Engineer: How does a small helical binder grip a surface where nonpolar side chains lie among charged groups and exposed loop backbone? That is the problem on this glycerol-3-phosphate responsive antiterminator from Lachnospiraceae.

The target sequence is: MERRKEREIRELLDGCPVIAAVKDAESLERGIHSDIPLVFVLFGDICSIEEIVEKLKEAGKTVFVHLDLIQGLSGREVAVDFLKARTKADGIISTKINVVNYAEQQGFYTVFRVFLVDTKAYETLVKQRKQIHMDVLEILPGVMPRVIKKLVQSFPIPVIASGLIMEKEDVIEGLKAGAMAISTTNIKVWEM

The starting minibinder, 83 residues long, is: HESRAVLRREILRRFAPTAARIEARFGDEPIRLYVELKLAMWKMAQLYRRRGTPRGRRLGEVALDVAKEYARTRTRLVEEAAQ

Modelled complex:
């Protein structure tokens, strides 16, 4: 079962080398009309998230919601239950291990998001990796090819890079280093 | 109607000039080569889908399968380089 789910997430990412990360109403509209099949929702609130997800699903998108960024939702398991009950989101993104693990139990695709600001953040991630039931590891910033390469070698699951992606060469370098996809809010990169 | 094999041959025929240019430029860098092939075919798949016709959707789907094949080759090469 988990091996089947892993093959399914790899298949999705192989077909979506650039992920449209939407951060406001403008980027949501642009994401709806883009050719990109996987969308990360990085904004919204408890009142709007249901409609945001519905619009994307009606446009045929696979939708992952960054739970931590939804105003009015806490970083607790009940917030996962809310998204499951009220939306057709396919996946959950969080920086919190308890949220990721619970979302996995509830049948979501899961992305564990990590800001690699220093060596301690990197070491903590490696130390805790067996405790995190994630389908995908997302790291920021996305323009660290040597770090991406090390993480790809260290983790059996797909790695996504995001943050500071400004042009096509940034995407190429991330993919060359071993990331399976690059997530970006930069609409010019969606259109490359 | 047309089989997936027939659509695949048409896609590869149309892609051949693009593939040749990418190979000429990046042939000595296997990982970069397959990243470039993947992205170019992915864009071709999206252009077919954008036509909005049943045939365009079928061509887009088959082209996407080709892009995924390039992606799998890239992944295999990355894994081999890590060893």
């Amino acid at each position: 079962m988990e091996r089947r789910k892993e093959r399914e997430i790899r298949e999705l990412l192989d077909g979506c080398p650039v992920i449209a990360a939407v951060k406001d109403a403008e980027s949501l509209e642009r994401g709806i009309h883009s050719d990109i099949p996987l969308v990360f929702v990085l904004f919204g609130d408890i009142c709007s998230i249901e409609e945001i997800v519905e619009k994307l699903k009606e446009a045929g998108k696979t939708v992952f919601v960054h739970l931590d960024l939804i105003q009015g939702l806490s970083g607790r398991e009940v917030a996962v239950d809310f998204l499951k009950a009220r939306t057709k989101a396919d996946g959950i993104i969080s920086t919190k291990i308890n949220v990721v693990n619970y979302a996995e139990q509830q049948g979501f695709y899961t992305v564990f998001r990590v800001f690699l600001v220093d060596t301690k953040a990197y070491e903590t991630l490696v130390k805790q990796r067996k405790q995190i039931h994630m389908d995908v590891l997302e790291i920021l910033p996305g323009v660290m090819p040597r770090v991406i390469k090390k993480l790809v070698q260290s983790f059996p699951i797909p790695v996504i890079a995001s943050g500071l992606i400004m042009e096509k060469e940034d995407v190429i370098e991330g993919l060359k280093a071993g990331a399976m996809a690059i997530s970006t809010t930069n609409i010019k990169v969606w259109e490359m | 109607h047309e089989s997936r094999a027939v659509l695949r041959r048409e896609i590869l025929r149309r892609f051949a000039p693009t593939a040749a240019r990418i190979e000429a430029r990046f042939g000595d860098e296997p990982i970069r080569l397959y990243v470039e092939l993947k992205l170019a075919m992915w864009k071709m798949a999206q252009l077919y889908r954008r036509r909005g016709t049943p045939r365009g959707r079928r061509l887009g789907e088959v082209a996407l399968d080709v892009a995924k094949e390039y992606a799998r080759t890239r992944t295999r090469l990355v894994e081999e380089a890590a060893q």

Analyst: Every structure and outcome here is a model's prediction, untested by experiment. On the binder's second helix, V35, L39 and W42 cover a nonpolar patch that includes target P17, I172 and L175, while binder R32 and R50 pair with target E169 and D35. The third helix runs past the target loops bearing D14, G15, G178 and A179. Each variant is compared with the parent, the best design so far.

Engineer: Would the E36->R variant be a stronger or a weaker candidate for binding the target?

Analyst: Much weaker, the prediction says. Binder E36, on the second helix, only grazes target K168 and I172, yet with arginine no reliable bound arrangement emerges. A long, positive side chain may sit badly beside that lysine.

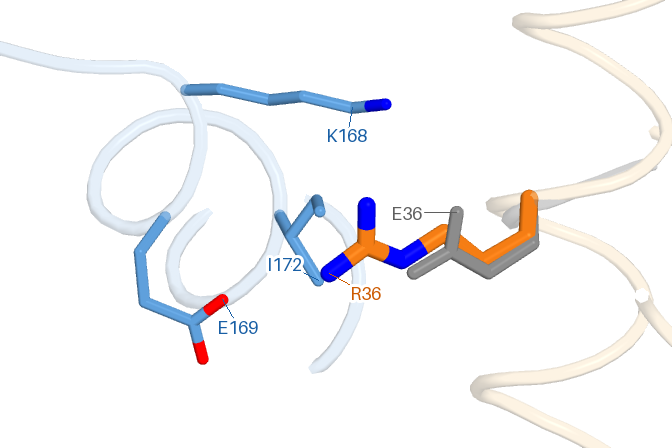
E36->R is overlaid on the parent's pose, with the old side chain gray, the new one orange, and target K168, E169 and I172 blue. These views use one predicted model apiece and draw its polar contacts as dashes; a bond that most other predictions lack is treated as absent in the text.

Engineer: Should I expect V78->I to boost binding?

Analyst: Yes, a boost is predicted, and this variant becomes the parent. On the binder's third helix, valine rests against target G178, whereas isoleucine lightly brushes target L175, K176 and G178. The extra carbon may fill the space better, though such faint contacts hardly explain the gain.

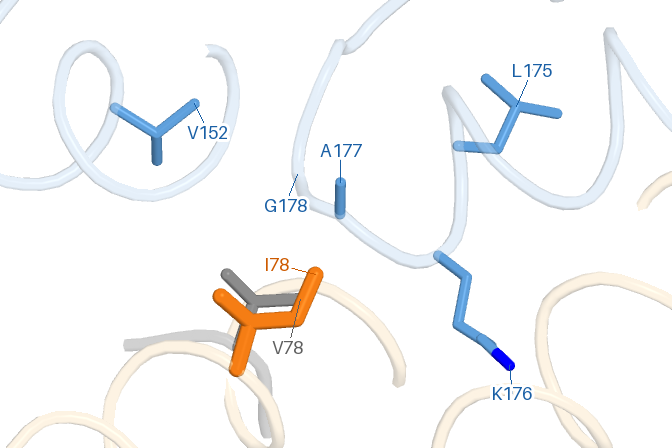
V78->I is shown with target V152, L175, K176, A177 and G178.

Engineer: What's the binding verdict on E36->F?

Analyst: Unfavorable, with far weaker binding expected. The ring lies against target I172, which the glutamate hardly reaches, but binder R32 loses its own contact there, and binder K68 loses its packing and salt bridge with target E11. The bulky ring may unsettle the surrounding fit.

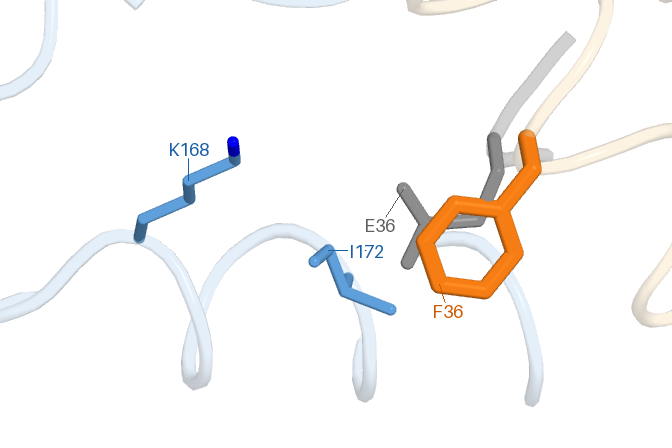
E36->F appears beside target K168 and I172.

Engineer: If R32->I went into the binder, would the complex be more or less stable?

Analyst: Far less stable, as modelled. From the second helix, arginine forms a salt bridge with target E169 and lies along target I172 and K176. Isoleucine keeps only the K176 contact, which suggests that reach and positive charge are useful here.

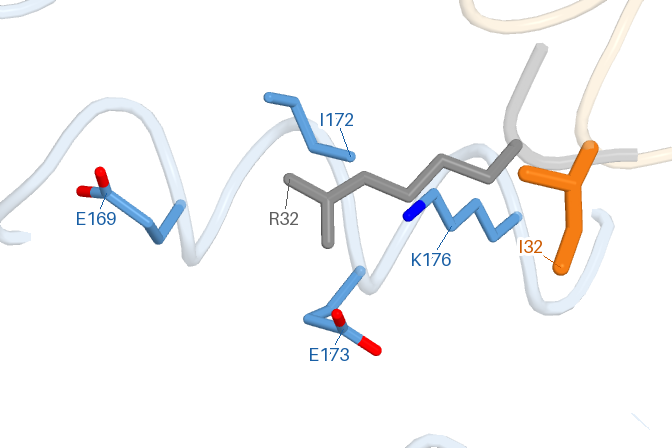
R32->I is drawn with target E169, I172, E173 and K176.

Engineer: Does E36->L make a stronger or a weaker candidate?

Analyst: Neither; predicted binding is equivalent, so the parent stays. Leucine settles against target I172, while binder R32 trades that contact for a salt bridge with target E173. The acid at binder position 36 thus seems dispensable, and the trouble with arginine and phenylalanine may lie in their size or, for arginine, charge.

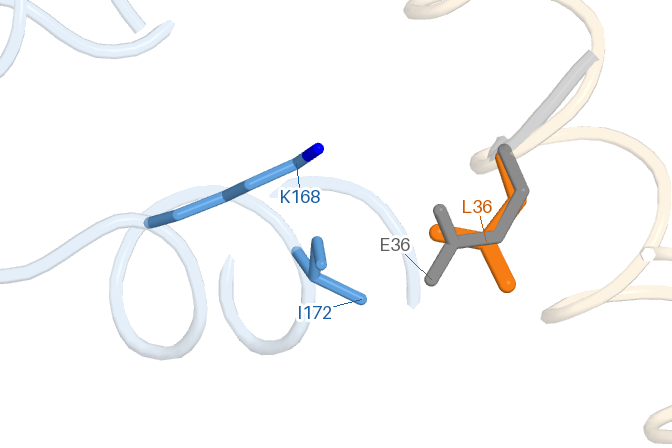
E36->L is shown near target K168 and I172.

Engineer: Is K68->H likely to boost binding?

Analyst: No, expect a decline. On the third helix, lysine contacts target E11, D14 and G15, forming a salt bridge with E11. Histidine retains only D14, and binder L64 also parts from target G15. A shorter, mostly neutral ring probably spans this acidic stretch less well.

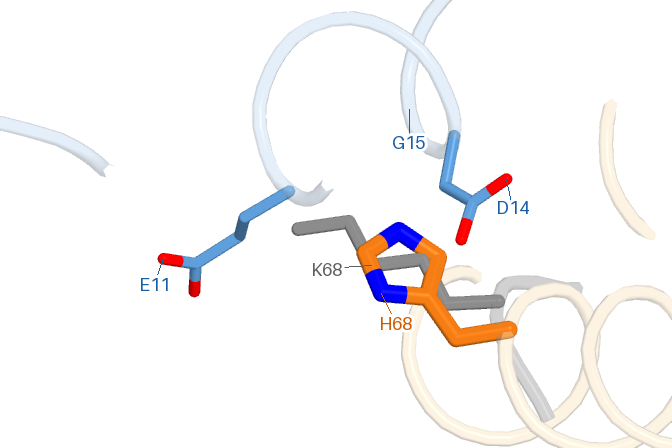
K68->H appears with target E11, D14 and G15.

Engineer: What's the verdict on F26->W?

Analyst: Favorable: stronger binding is predicted, and the change joins I78 in the parent. Neither ring, on the binder's first helix, makes lasting contact with the target, although binder R32 gains a salt bridge with target E173. Tryptophan might adjust how the binder's helices fit together, but the contacts don't establish that.

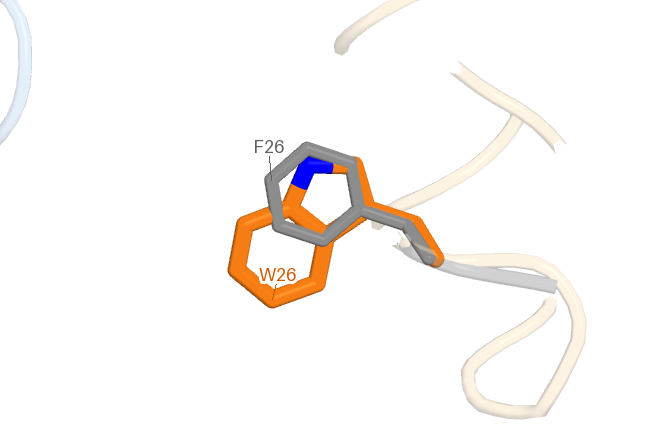
F26->W is shown with no target residue close enough to draw.

Engineer: With M44->Q, would the complex be more or less stable?

Analyst: Less stable, by the prediction. This second-helix position has no persistent target contact with either side chain, so the interface offers no explanation. A polar amide may support the binder's own fold less well than methionine does.

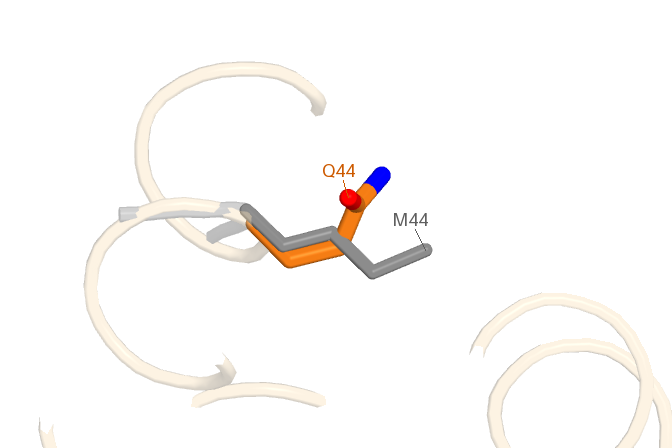
M44->Q is shown without target residues, as none lies near enough.

Engineer: Would K38->Y give a stronger or a weaker candidate?

Analyst: A much stronger one in the model, and it becomes the parent. Lysine, on the second helix, simply leans on target P17. Tyrosine keeps that contact, covers target G15 and hydrogen bonds to the backbone of target G15 and C16. A flat ring with a polar tip plausibly suits this exposed loop. Meanwhile, binder R72 gains a salt bridge with target D14, binder A71 leaves D14, and binder K68 lets go of target E11.

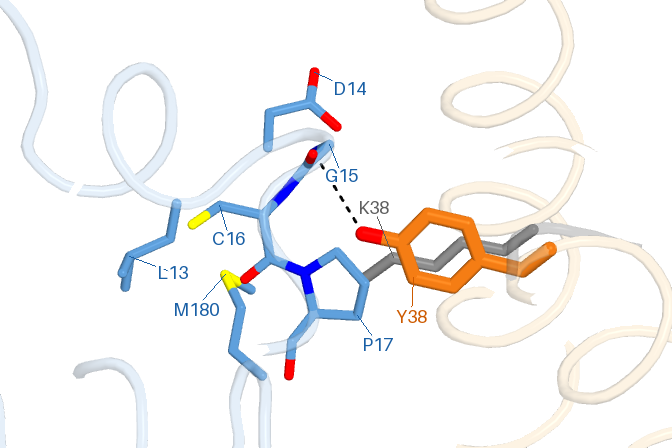
K38->Y is drawn with target L13, D14, G15, C16, P17 and M180.

Engineer: Should I expect a boost from K68->R?

Analyst: No, expect no real change, and lysine stays. In the current parent it lies against target D14 and G15. Arginine keeps the D14 contact and hydrogen bonds to that residue's backbone, but gives up G15, apparently an even trade between long, positive side chains.

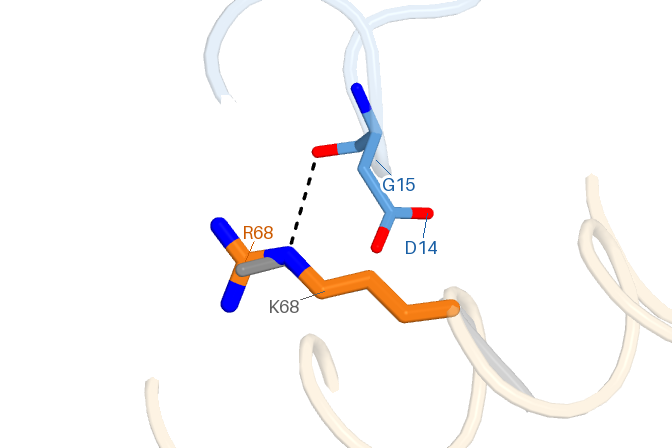
K68->R appears beside target D14 and G15.

Engineer: What's the binding verdict on Y38->F?

Analyst: Unfavorable: computed binding is far weaker. Phenylalanine lacks the hydroxyl that lets tyrosine bond to the backbone of target G15 and C16, and the binder can no longer be placed with confidence. Since nothing else differs, those hydrogen bonds are probably central to the tyrosine's value.

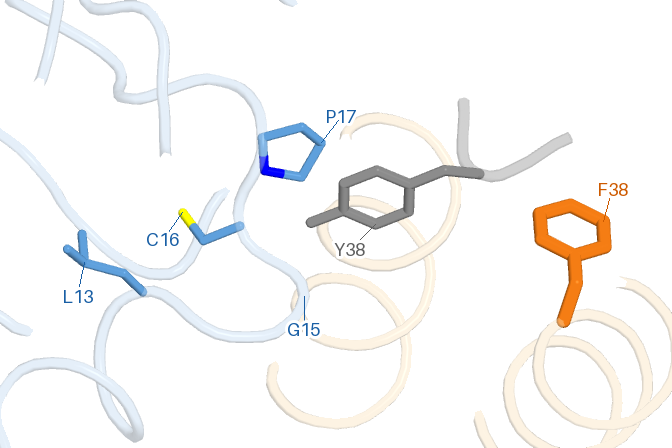
Y38->F is overlaid on the parent's pose near target L13, G15, C16 and P17.

Engineer: Would R72->Q leave the complex more or less stable?

Analyst: About equally stable, as predicted, so the parent keeps arginine. Its salt bridge from the third helix to target D14 gives way to a glancing touch by glutamine. That ion pair may be worth little, as is common where water competes for the charges.

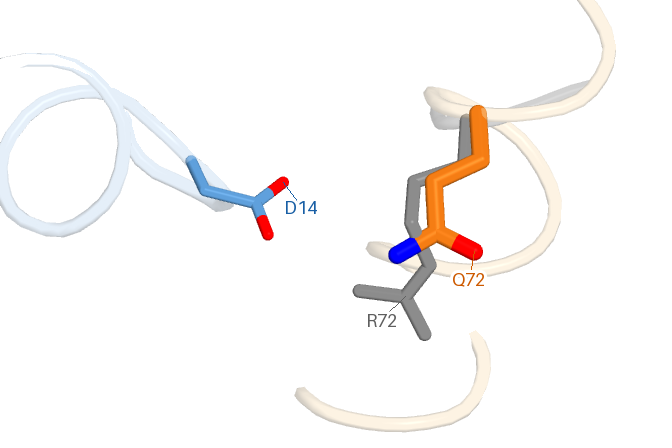
R72->Q is shown with target D14.

Engineer: Is the R74->Y variant a stronger or a weaker candidate?

Analyst: Far weaker, according to the model. Arginine reaches from the third helix to hydrogen bond with the backbone of target L175 and A179. With tyrosine there is no dependable docking, perhaps because a rigid ring cannot fit where a flexible chain does.

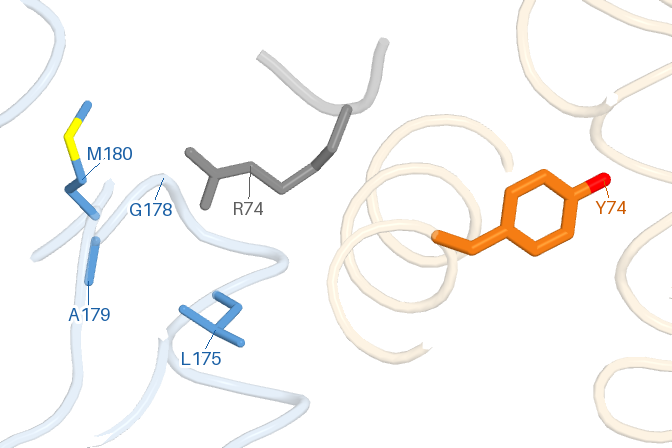
R74->Y is laid onto the parent's pose beside target L175, G178, A179 and M180.

Engineer: Would R74->K boost binding?

Analyst: No, expect about the same binding, and arginine remains. Lysine only skims target L175 and A179, without arginine's backbone hydrogen bonds. Their loss alone therefore seems insufficient to explain the tyrosine result; a flexible, positive side chain may matter more.

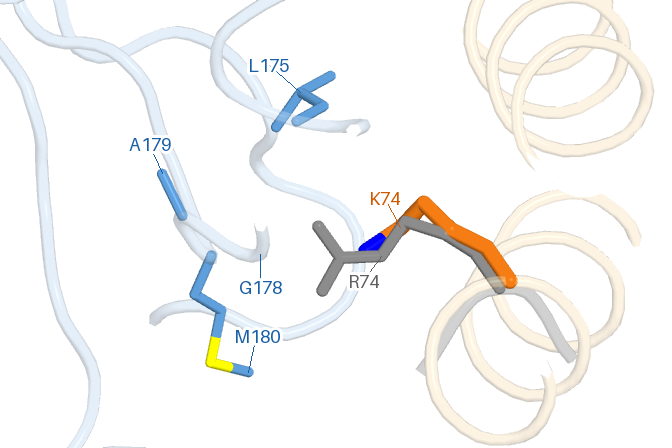
R74->K appears with target L175, G178, A179 and M180.

Engineer: How does the verdict fall on V35->D?

Analyst: Unfavorably, with much weaker binding predicted. Valine, on the second helix, nestles against target I172, L175 and K176, while the aspartate variant finds no convincing placement. Burying a carboxylate against nonpolar side chains likely strips away its water with little in return.

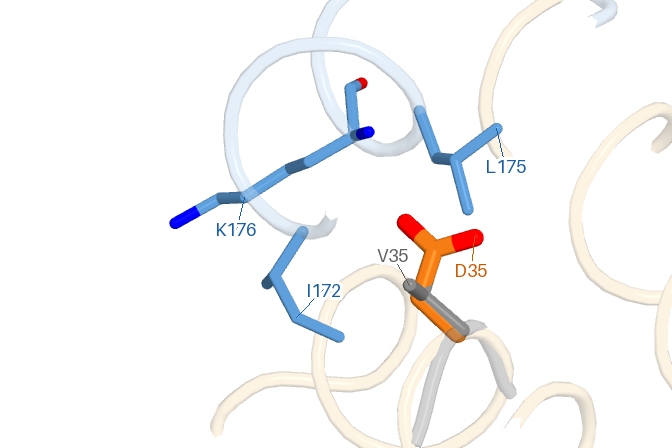
V35->D is overlaid on the parent's pose with target I172, L175 and K176.

Engineer: If H1->M went in, would the complex be more or less stable?

Analyst: About equally stable in the model, and the change is not kept. Neither residue engages the target steadily from the loop at the binder's amino terminus, which fits the lack of effect.

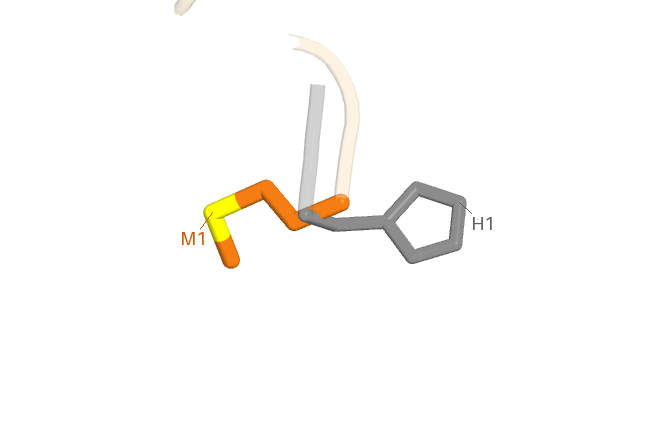
H1->M is shown with no target residue within drawing range.

Engineer: Would R50->K make a stronger or a weaker candidate?

Analyst: Neither; it is predicted to be equivalent, so the parent stands. Arginine on the second helix forms a salt bridge with target D35, which lysine scarcely reaches. Either that pairing adds little, or a nearby positive charge is enough.

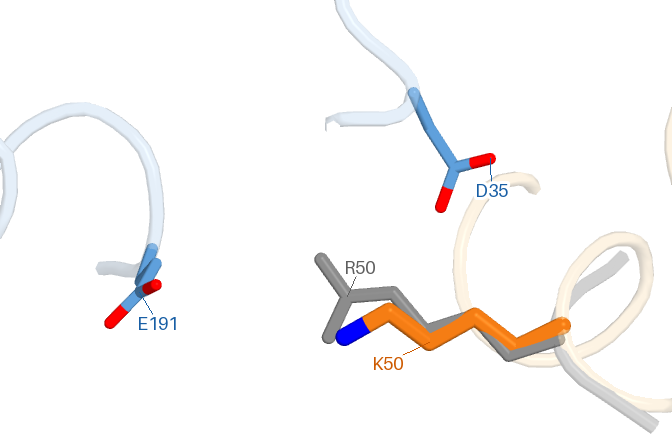
R50->K is drawn near target D35 and E191.

Engineer: Should I expect K68->L to boost binding?

Analyst: No, expect a steep decline. Lysine lies along target D14 and G15, and with leucine the model cannot settle on a bound position. Taken with histidine and arginine, this suggests that the acidic loop prefers a long, positive neighbor, even without a steady salt bridge.

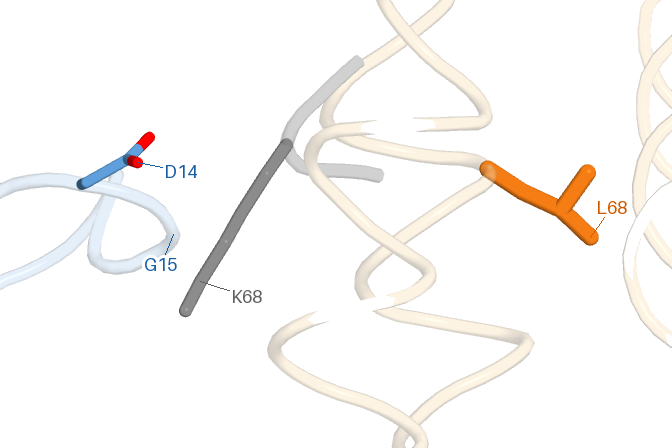
K68->L is laid onto the parent's pose beside target D14 and G15.

Engineer: Which design comes out best overall?

Analyst: The one carrying V78->I, F26->W and K38->Y. It is predicted to bind far better than the starting design, with a confidently modelled interface.

Its sequence is: HESRAVLRREILRRFAPTAARIEARWGDEPIRLYVELYLAMWKMAQLYRRRGTPRGRRLGEVALDVAKEYARTRTRLIEEAAQ

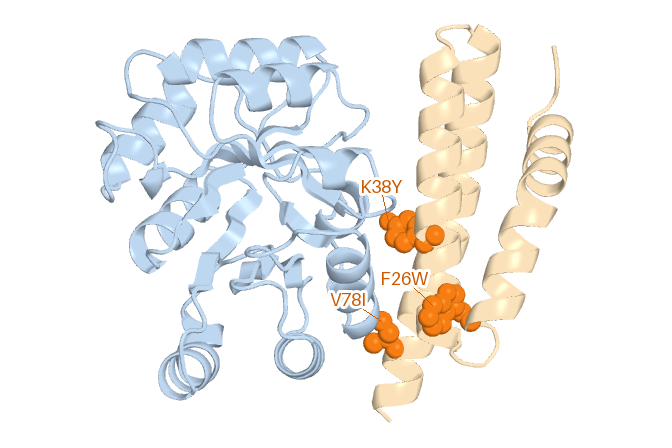
The whole final complex shows the target in pale blue and the binder in pale orange, with the side chains from F26->W, K38->Y and V78->I as orange spheres.

Engineer: So what does this target want from a binder?

Analyst: The predictions favor a nonpolar center with well-placed polar groups around it. On the binder's second helix, V35 supplies a compact nonpolar side chain against target I172 and L175, and Y38 offers a ring to target P17 and a hydroxyl to the adjacent loop backbone. Binder R32 provides the reach and charge to meet target E169 and E173. Binder L39 and W42 also cover target P17, though no variant tests them.

On the third helix, the predictions favor lysine or arginine at binder positions 68 and 74, and isoleucine over valine at 78. Away from the interface, they prefer tryptophan to phenylalanine at 26 and methionine to glutamine at 44, for reasons the contacts leave open. The salt bridges from binder R50 and R72 each appear expendable.

For predicted binding, the things to avoid in the binder are an acid at 35, loss of the hydroxyl at 38, isoleucine at 32, histidine or leucine at 68, tyrosine at 74, and arginine or phenylalanine at 36, where even a residue that hardly meets the target has limits on what can replace it.